Scientist: The target is a DUF4926 domain-containing protein from an unclassified Mycobacterium: MTKGTGLRPQEFDVVQLLRPLPEHDLPAGARGTVVMEYTKYPRQNGRPAYEVEFSDADGVTLALVTLVEDDVDVVWRPVEEK

The starting antibody Fv, numbered sequentially along each chain, is: VH: QVQLQESGPGLVAPSQSLSITCTVSGFSLTNYDVNWVRQPPGKGLEWLGMIESDGDTSYNSALKSRLSISKDNSKSQVFLKMNSLHTDDTARYYCARLRSQYFDYWGQGTTVTVSS VL: DIVLTQSPASLSASVGETVTITCRASGNVGKSLAWYQQKQGKSPQLLVYYISRLADGVPSRFSGSGSGTQYSLKINSLQPDDFGSYYCQHRRGFIATFGGGTKLEIK

Computed backbone of the complex, before any changes:
Amino acid sequence: MTKGTGLRPQEFDVVQLLRPLPEHDLPAGARGTVVMEYTKYPRQNGRPAYEVEFSDADGVTLALVTLVEDDVDVVWRPVEEK
Amino acid sequence: QVQLQESGPGLVAPSQSLSITCTVSGFSLTNYDVNWVRQPPGKGLEWLGMIESDGDTSYNSALKSRLSISKDNSKSQVFLKMNSLHTDDTARYYCARLRSQYFDYWGQGTTVTVSS
Amino acid sequence: DIVLTQSPASLSASVGETVTITCRASGNVGKSLAWYQQKQGKSPQLLVYYISRLADGVPSRFSGSGSGTQYSLKINSLQPDDFGSYYCQHRRGFIATFGGGTKLEIK
Repeated sequence: MTKGTGLRPQEFDVVQLLRPLPEHDLPAGARGTVVMEYTKYPRQNGRPAYEVEFSDADGVTLALVTLVEDDVDVVWRPVEEK
Repeated sequence: QVQLQESGPGLVAPSQSLSITCTVSGFSLTNYDVNWVRQPPGKGLEWLGMIESDGDTSYNSALKSRLSISKDNSKSQVFLKMNSLHTDDTARYYCARLRSQYFDYWGQGTTVTVSS
Repeated sequence: DIVLTQSPASLSASVGETVTITCRASGNVGKSLAWYQQKQGKSPQLLVYYISRLADGVPSRFSGSGSGTQYSLKINSLQPDDFGSYYCQHRRGFIATFGGGTKLEIK
């Protein structure tokens, strides 16, 4: 298991899976993009949930998965733009 | 090959408790989340709650105080319990497998009538 | 929570007609929008997911579309087997919601 940047995920971050998701054919370490942040879900004792899109090289959605912070590490964050 | 099948009591009196069992085959409860959905006669679908592969649960906020979902991974069974039944709880109850953000397989449903 | 409003609530159509059913969301659903078909007396079955992707075995005369808060299911050249109820669905985090349904009846 590889630890990323330690950052809390945000919209448009690239994250990597910390565990496999066999129901989606995704191994640990698979990279996806956070496409939505859900901060109001009470499961997880107030921890936020994230919608993560995993795509192939052509940009076709392989899986769209709701994940919690413990499922992922942030591995890249786009720079802020005006 | 993927199958879900609900088994419930049929007729239950008001104020009593409802227990329904969803028996699954063709997949492991350690890999997939299972959801409960009900449908009152002549009405639409209402999501009740879910149990995740790791055992965490989430519930419809309007019903949360009366619902409990549990499972036994080794028996491939998911359980729905609802307390303090009203006649408005009369419905067909389904279990469904979650894939990504949608329900790819559904049980046939079991009808529960709440009547004195 | 997201509210899904389907229209029309019911419609009548003849075999061979083309119909469109709409689903309006109260907020951003991203790609998390699915459609289910429920024939009389049967359980729902997945028809479309990710807005426009057909589930396995679904004929190409079904199509889903939309963006933002407005989504549609179109059925070209209705067949007798297409009559029943249709539901849109969204999942937000760990919470799912369904539209109120559209009943498609034979004219």

How does it sit?

Colleague: Every structure and binding effect here is computed, with nothing measured. Heavy-chain CDR-H3 reaches target E23, E51, L64 and T66, while acidic CDR-H2 residues pair with target R43. Light-chain CDR-L3 lies against target Y38 and Y41, and light-chain K31, Y50 and R53 meet target T61.

Scientist: One candidate combines heavy-chain D56L with light-chain G93R and F94M. D56 pairs with target R43, G93's backbone bonds to target T66, and F94 rests against target R43, A49 and T66. Keep or drop?

Colleague: Drop it; predicted binding suffers. No reliable pose emerges. Lost charge pairing, lost aromatic packing or crowding at the glycine could each contribute.

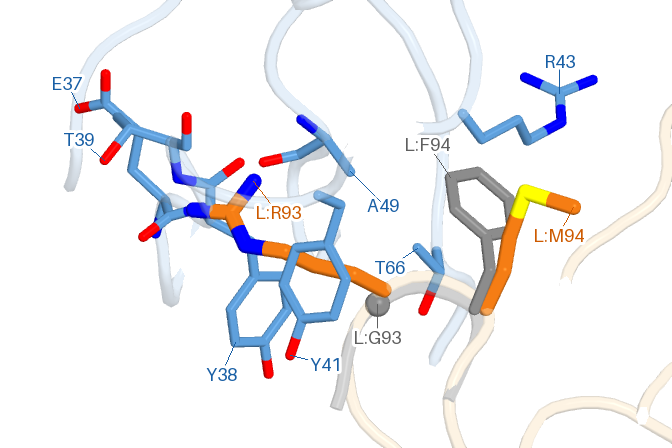
Light-chain F94M and G93R overlaid on the earlier pose near target Y38, R43 and T66, with old side chains gray, new ones orange and target residues blue. These views use one predicted model apiece and draw its polar contacts as dashes; the discussion ignores those that don't recur across predictions.

Scientist: Take light-chain R91K and R92Y, in CDR-L3. R91 grazes target Y38 and T66; R92 contacts target Y38 and Y41. The predicted consequence?

Colleague: Improvement. This becomes the baseline. K91 hydrogen-bonds to target T66, and Y92 lies against target M36 and Y38. A ring plausibly suits that greasy, aromatic patch, though either substitution could be responsible.

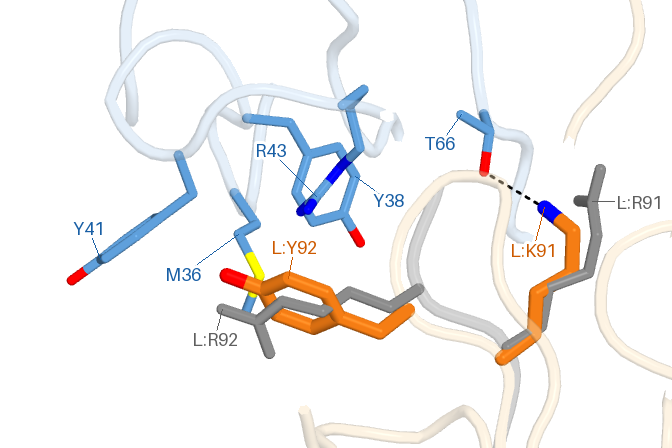
Light-chain R92Y and R91K near target M36, Y38 and T66.

Scientist: Heavy-chain D56 now pairs with target R47. Light-chain R53 bonds to target T61's backbone, and light-chain G93 to target Y38. Do D56S, R53W and G93E weaken or strengthen the grip?

Colleague: They weaken it greatly in the prediction, leaving the pose uncertain. Removing a salt bridge and a hydrogen-bonding arginine may hurt, as may replacing glycine again.

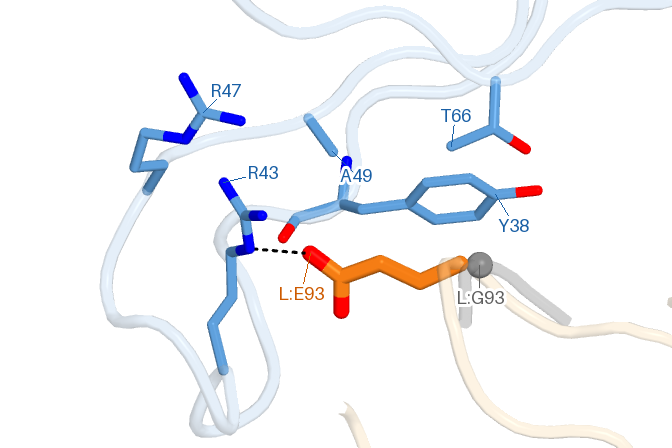
Light-chain G93E near target Y38, R47 and T66.

Scientist: Would you keep light-chain S32L, Y50F and G93R? S32 skims target L64, Y50 covers target T61 and L64 and bonds to the latter's backbone, and G93 bonds to target Y38.

Colleague: Drop them; modelled binding suffers badly, with no dependable pose. Phenylalanine lacks tyrosine's hydroxyl, but I suspect G93, replaced in every candidate without a clear pose so far.

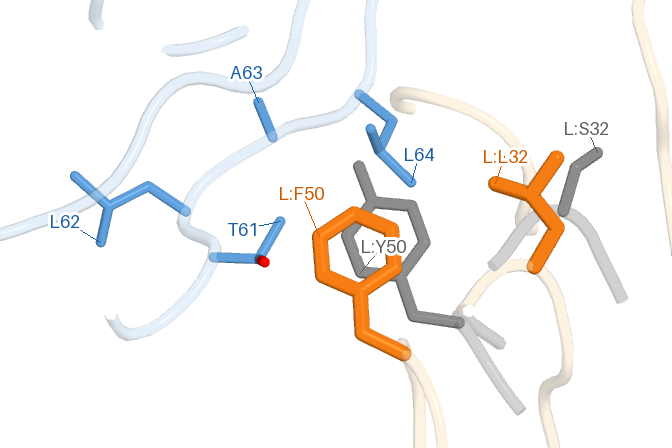
Light-chain Y50F and S32L near target T61 and L64.

Scientist: Consider heavy-chain D56W, at the salt bridge to target R47, with light-chain Y92F, at the contact with target M36 and Y38. One word?

Colleague: Improvement, as computed, and both enter the baseline. W56 lies against target R47, and F92 against target Y38 and Y41. Tryptophan can stack with arginine's flat, charged group, perhaps compensating for the salt bridge.

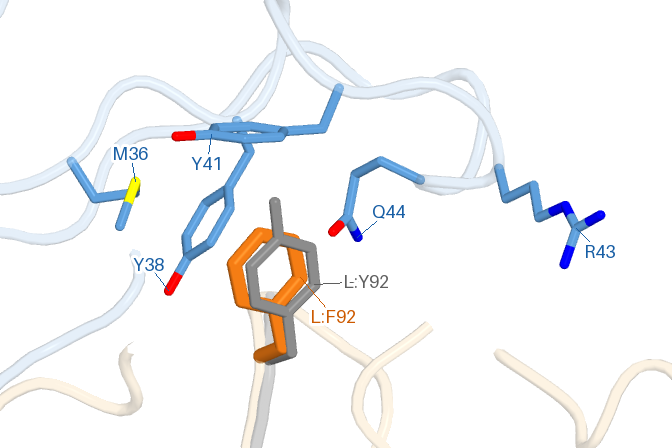
Light-chain Y92F near target M36, Y38 and Y41.

Scientist: Heavy-chain S100 bonds to target L64's backbone. Light-chain G93 bonds to target Y38, and light-chain F94 touches target N45, R47, A49 and T66. Weaker or stronger with S100T, G93N and F94Y?

Colleague: Much weaker, by prediction, with no trustworthy pose. Two substitutions only add a methyl or hydroxyl, so suspicion returns to G93, whose backbone may need glycine's freedom.

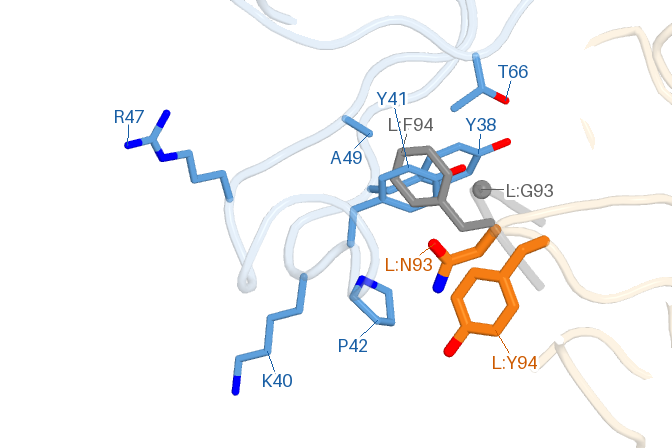
Light-chain F94Y and G93N near target Y38, R47 and A49.

Scientist: Keep or drop heavy-chain S100K with light-chain K31F? S100 has that bond to target L64, while K31 pairs with target E53 and bonds to target T61.

Colleague: Drop it; expected binding falls steeply. K100 touches target H24 and pairs with target D25, and F31 meets target L64. These gains apparently cannot replace the original polar contacts.

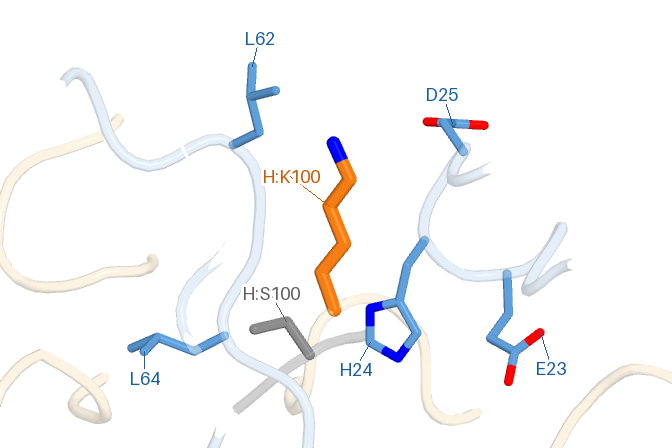
Heavy-chain S100K near target H24, D25 and L64.

Scientist: Light-chain K91 bonds to target T66, and light-chain F92 rests on target Y38 and Y41. Your word for K91H with F92R?

Colleague: Decline, predicted to be large. The pose moves and H91 makes no lasting contact, although R92 touches target M36 and Y38 and pairs with target E51. Histidine may lack lysine's reach, and losing the phenyl ring may compound that.

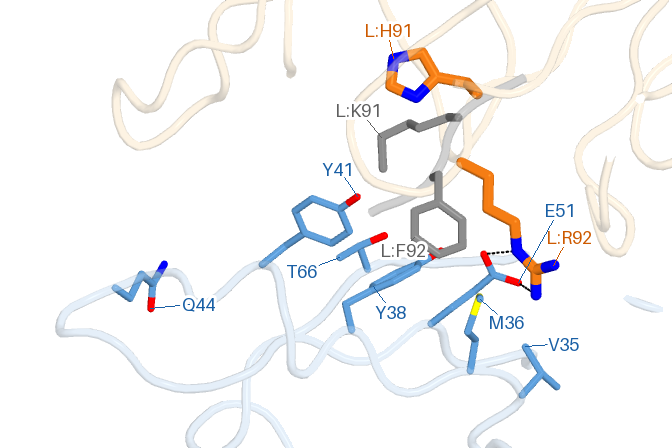
Light-chain F92R and K91H near target Y38, E51 and T66.

Scientist: How do heavy-chain S100G and Q101N with light-chain S32N affect the grip? S100 and Q101 bond to target L64's backbone, Q101 also bonds to target E51, and S32 brushes target L64.

Colleague: They strengthen it in the model, giving a new baseline. N101 retains both bonds, G100 and N32 touch only lightly, and light-chain F94 gains a backbone bond to target Q44. A less bulky CDR-H3 may let the Fv settle better.

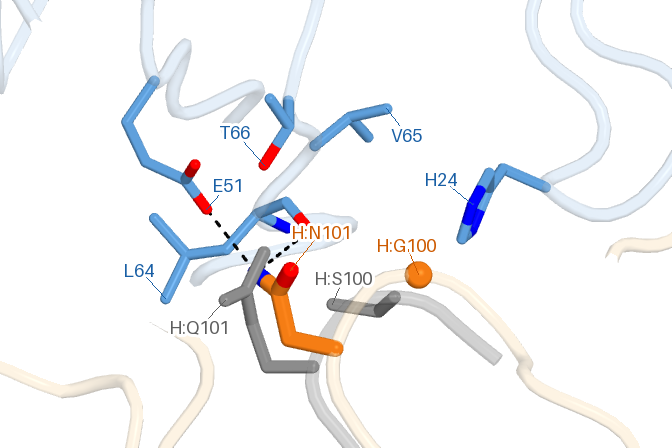
Heavy-chain Q101N and S100G near target H24, E51 and L64.

Scientist: Would you keep heavy-chain R99K and G100S with light-chain F92Y? R99 bonds to target E23's backbone, G100 skims target H24 and L64, and F92 contacts target M36, Y38, Y41 and Q44.

Colleague: Drop them; computed binding suffers. K99 loses its bond, S100 regains one to target L64, and Y92 keeps the packing. CDR-L3's backbone bonds to target Q44 and T66 disappear, which may outweigh the gain.

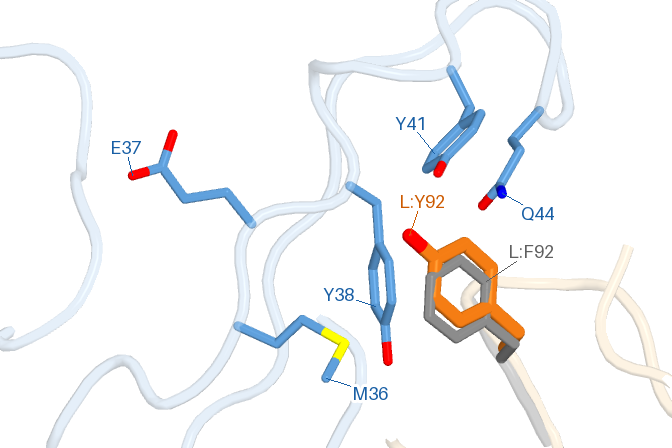
Light-chain F92Y near target M36, Y38, Y41 and Q44.

Scientist: A verdict on heavy-chain T57S with light-chain F92W and F94Q? T57 grazes target N45, F92 sits by the target's tyrosines, and F94 spans target N45, R47, A49 and T66.

Colleague: Decline, a severe one in the prediction. S57 loses contact, W92 touches target M36, Y38 and E51, and Q94 moves to target Y41. The pose shifts, with CDR-H2 trading target R47 for R43. The two phenylalanines probably help position the Fv.

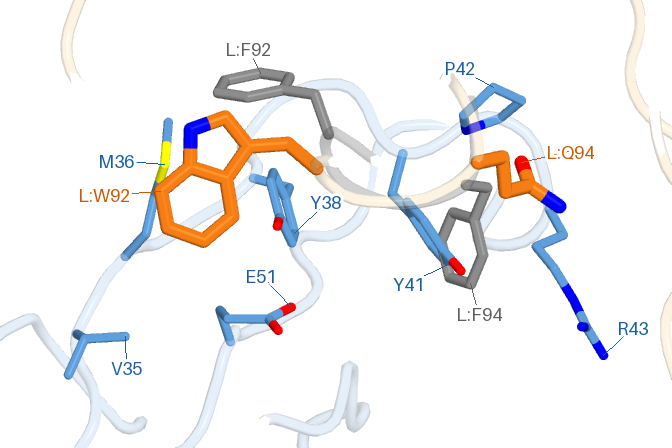
Light-chain F94Q and F92W near target M36, Y38 and Y41.

Scientist: Heavy-chain G100 lies lightly by target H24 and L64, and light-chain F92 contacts target M36, Y38, Y41 and Q44. Do G100Y and F92Y weaken or strengthen things?

Colleague: They sharply weaken modelled binding. Y100 meets target H24 and A63, and Y92 keeps its packing, but light-chain F94 loses target Q44 and R47. Bulk at heavy-chain 100 may displace the Fv, though F92Y could share the blame.

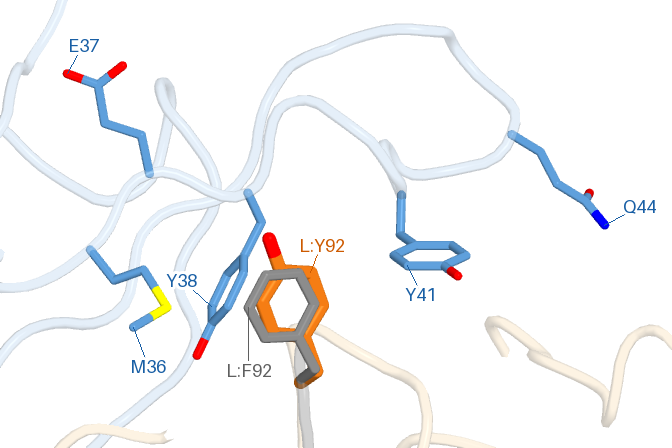
Light-chain F92Y beside target M36, Y38 and Y41.

Scientist: Keep or drop heavy-chain E52I with light-chain F92V? E52 forms a salt bridge with target R47, and F92 has those same contacts.

Colleague: Drop it; predicted binding suffers greatly. I52 hardly reaches target R47, V92 retains only target Y38 and Y41, and light-chain G93 loses both backbone bonds. Losing the charge and shrinking the packing surface probably both matter.

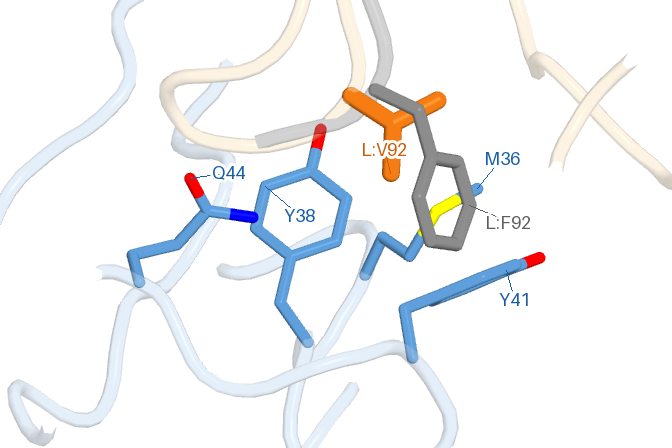
Light-chain F92V near target M36, Y38 and Y41.

Scientist: Heavy-chain R99 bonds to target E23's backbone, and light-chain G93's backbone to target Y38 and T66. A verdict on R99N with G93W?

Colleague: Decline, computed to be large, and no convincing pose forms. Tryptophan probably cannot fit where the backbone approaches so closely, though R99N may contribute.

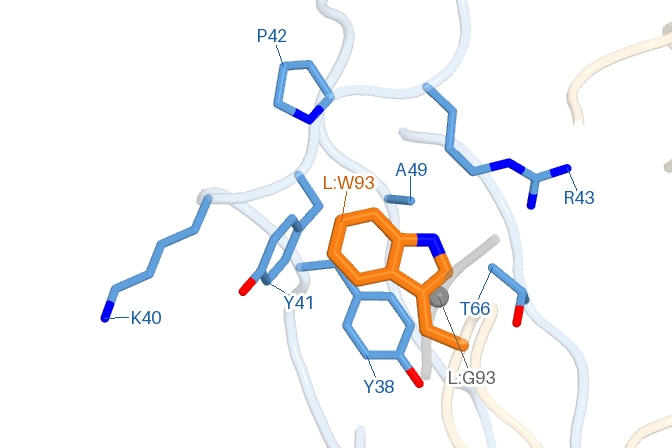
Light-chain G93W near target Y38, Y41 and T66.

Scientist: What about heavy-chain N31T, R99K and N101F? N31 brushes target E23, R99 bonds to its backbone, and N101 bonds to target E51 and L64. Weaker or stronger?

Colleague: Stronger, as predicted, so they carry forward. T31 rests against target E23, K99 against target H24, and F101 against target L64. Light-chain N32 now bonds to target E51, while light-chain Y50 leaves target A63 and L64. Burying leucine under a ring may repay the lost bonds, but no substitution is isolated.

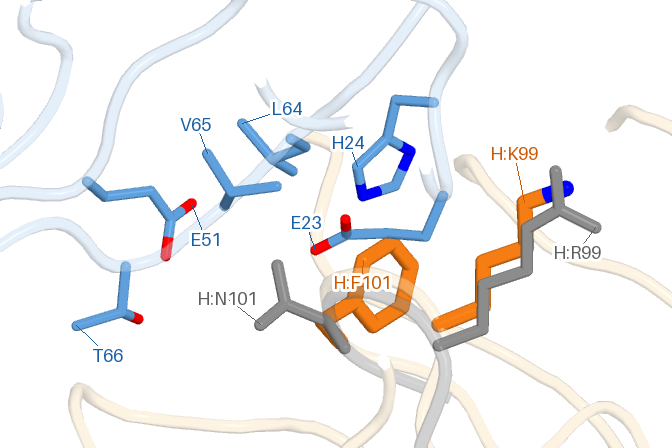
Heavy-chain N101F and R99K near target H24, E51 and L64.

Scientist: Which design is best overall?

Colleague: That last candidate, predicted to bind far better than the start, with a confidently modelled interface: VH: QVQLQESGPGLVAPSQSLSITCTVSGFSLTTYDVNWVRQPPGKGLEWLGMIESDGWTSYNSALKSRLSISKDNSKSQVFLKMNSLHTDDTARYYCARLKGFYFDYWGQGTTVTVSS VL: DIVLTQSPASLSASVGETVTITCRASGNVGKNLAWYQQKQGKSPQLLVYYISRLADGVPSRFSGSGSGTQYSLKINSLQPDDFGSYYCQHKFGFIATFGGGTKLEIK

It carries heavy-chain N31T, D56W, R99K, S100G and Q101F, and light-chain S32N, R91K and R92F.

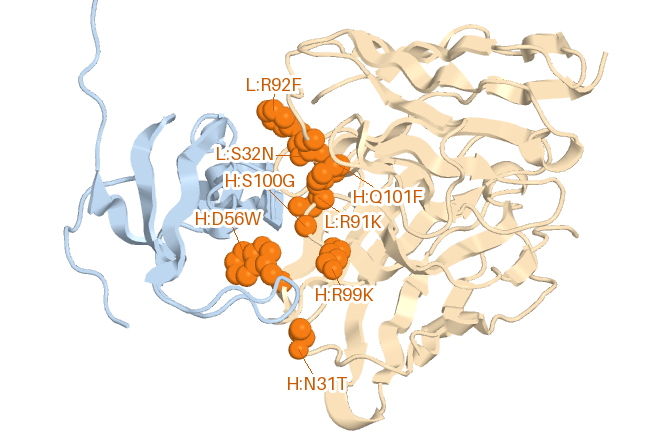
The final complex, with target pale blue, binder pale orange and side chains differing from the start as orange spheres.

Scientist: What does this target want?

Colleague: The predictions favor aromatic packing supported by polar contacts. Light-chain CDR-L3 prefers lysine at 91 for target T66, phenylalanine at 92 for target Y38 and Y41, glycine at 93, and phenylalanine at 94 for target R47, A49 and T66. Light-chain K31 and N32 supply polar partners for target E53 and E51, while Y50 and R53 hold target T61.

Heavy-chain E52 and W56 offer target R47 an acid and a ring. Heavy-chain T31, Y32 and K99 cover target E23 and H24, and F101 covers target L64.

The predictions discourage bulk at heavy-chain 100, removing the charge from heavy-chain E52 or light-chain K31, and especially replacing light-chain G93, which always accompanies an unresolved pose. Since substitutions come in groups, each individual preference remains an inference.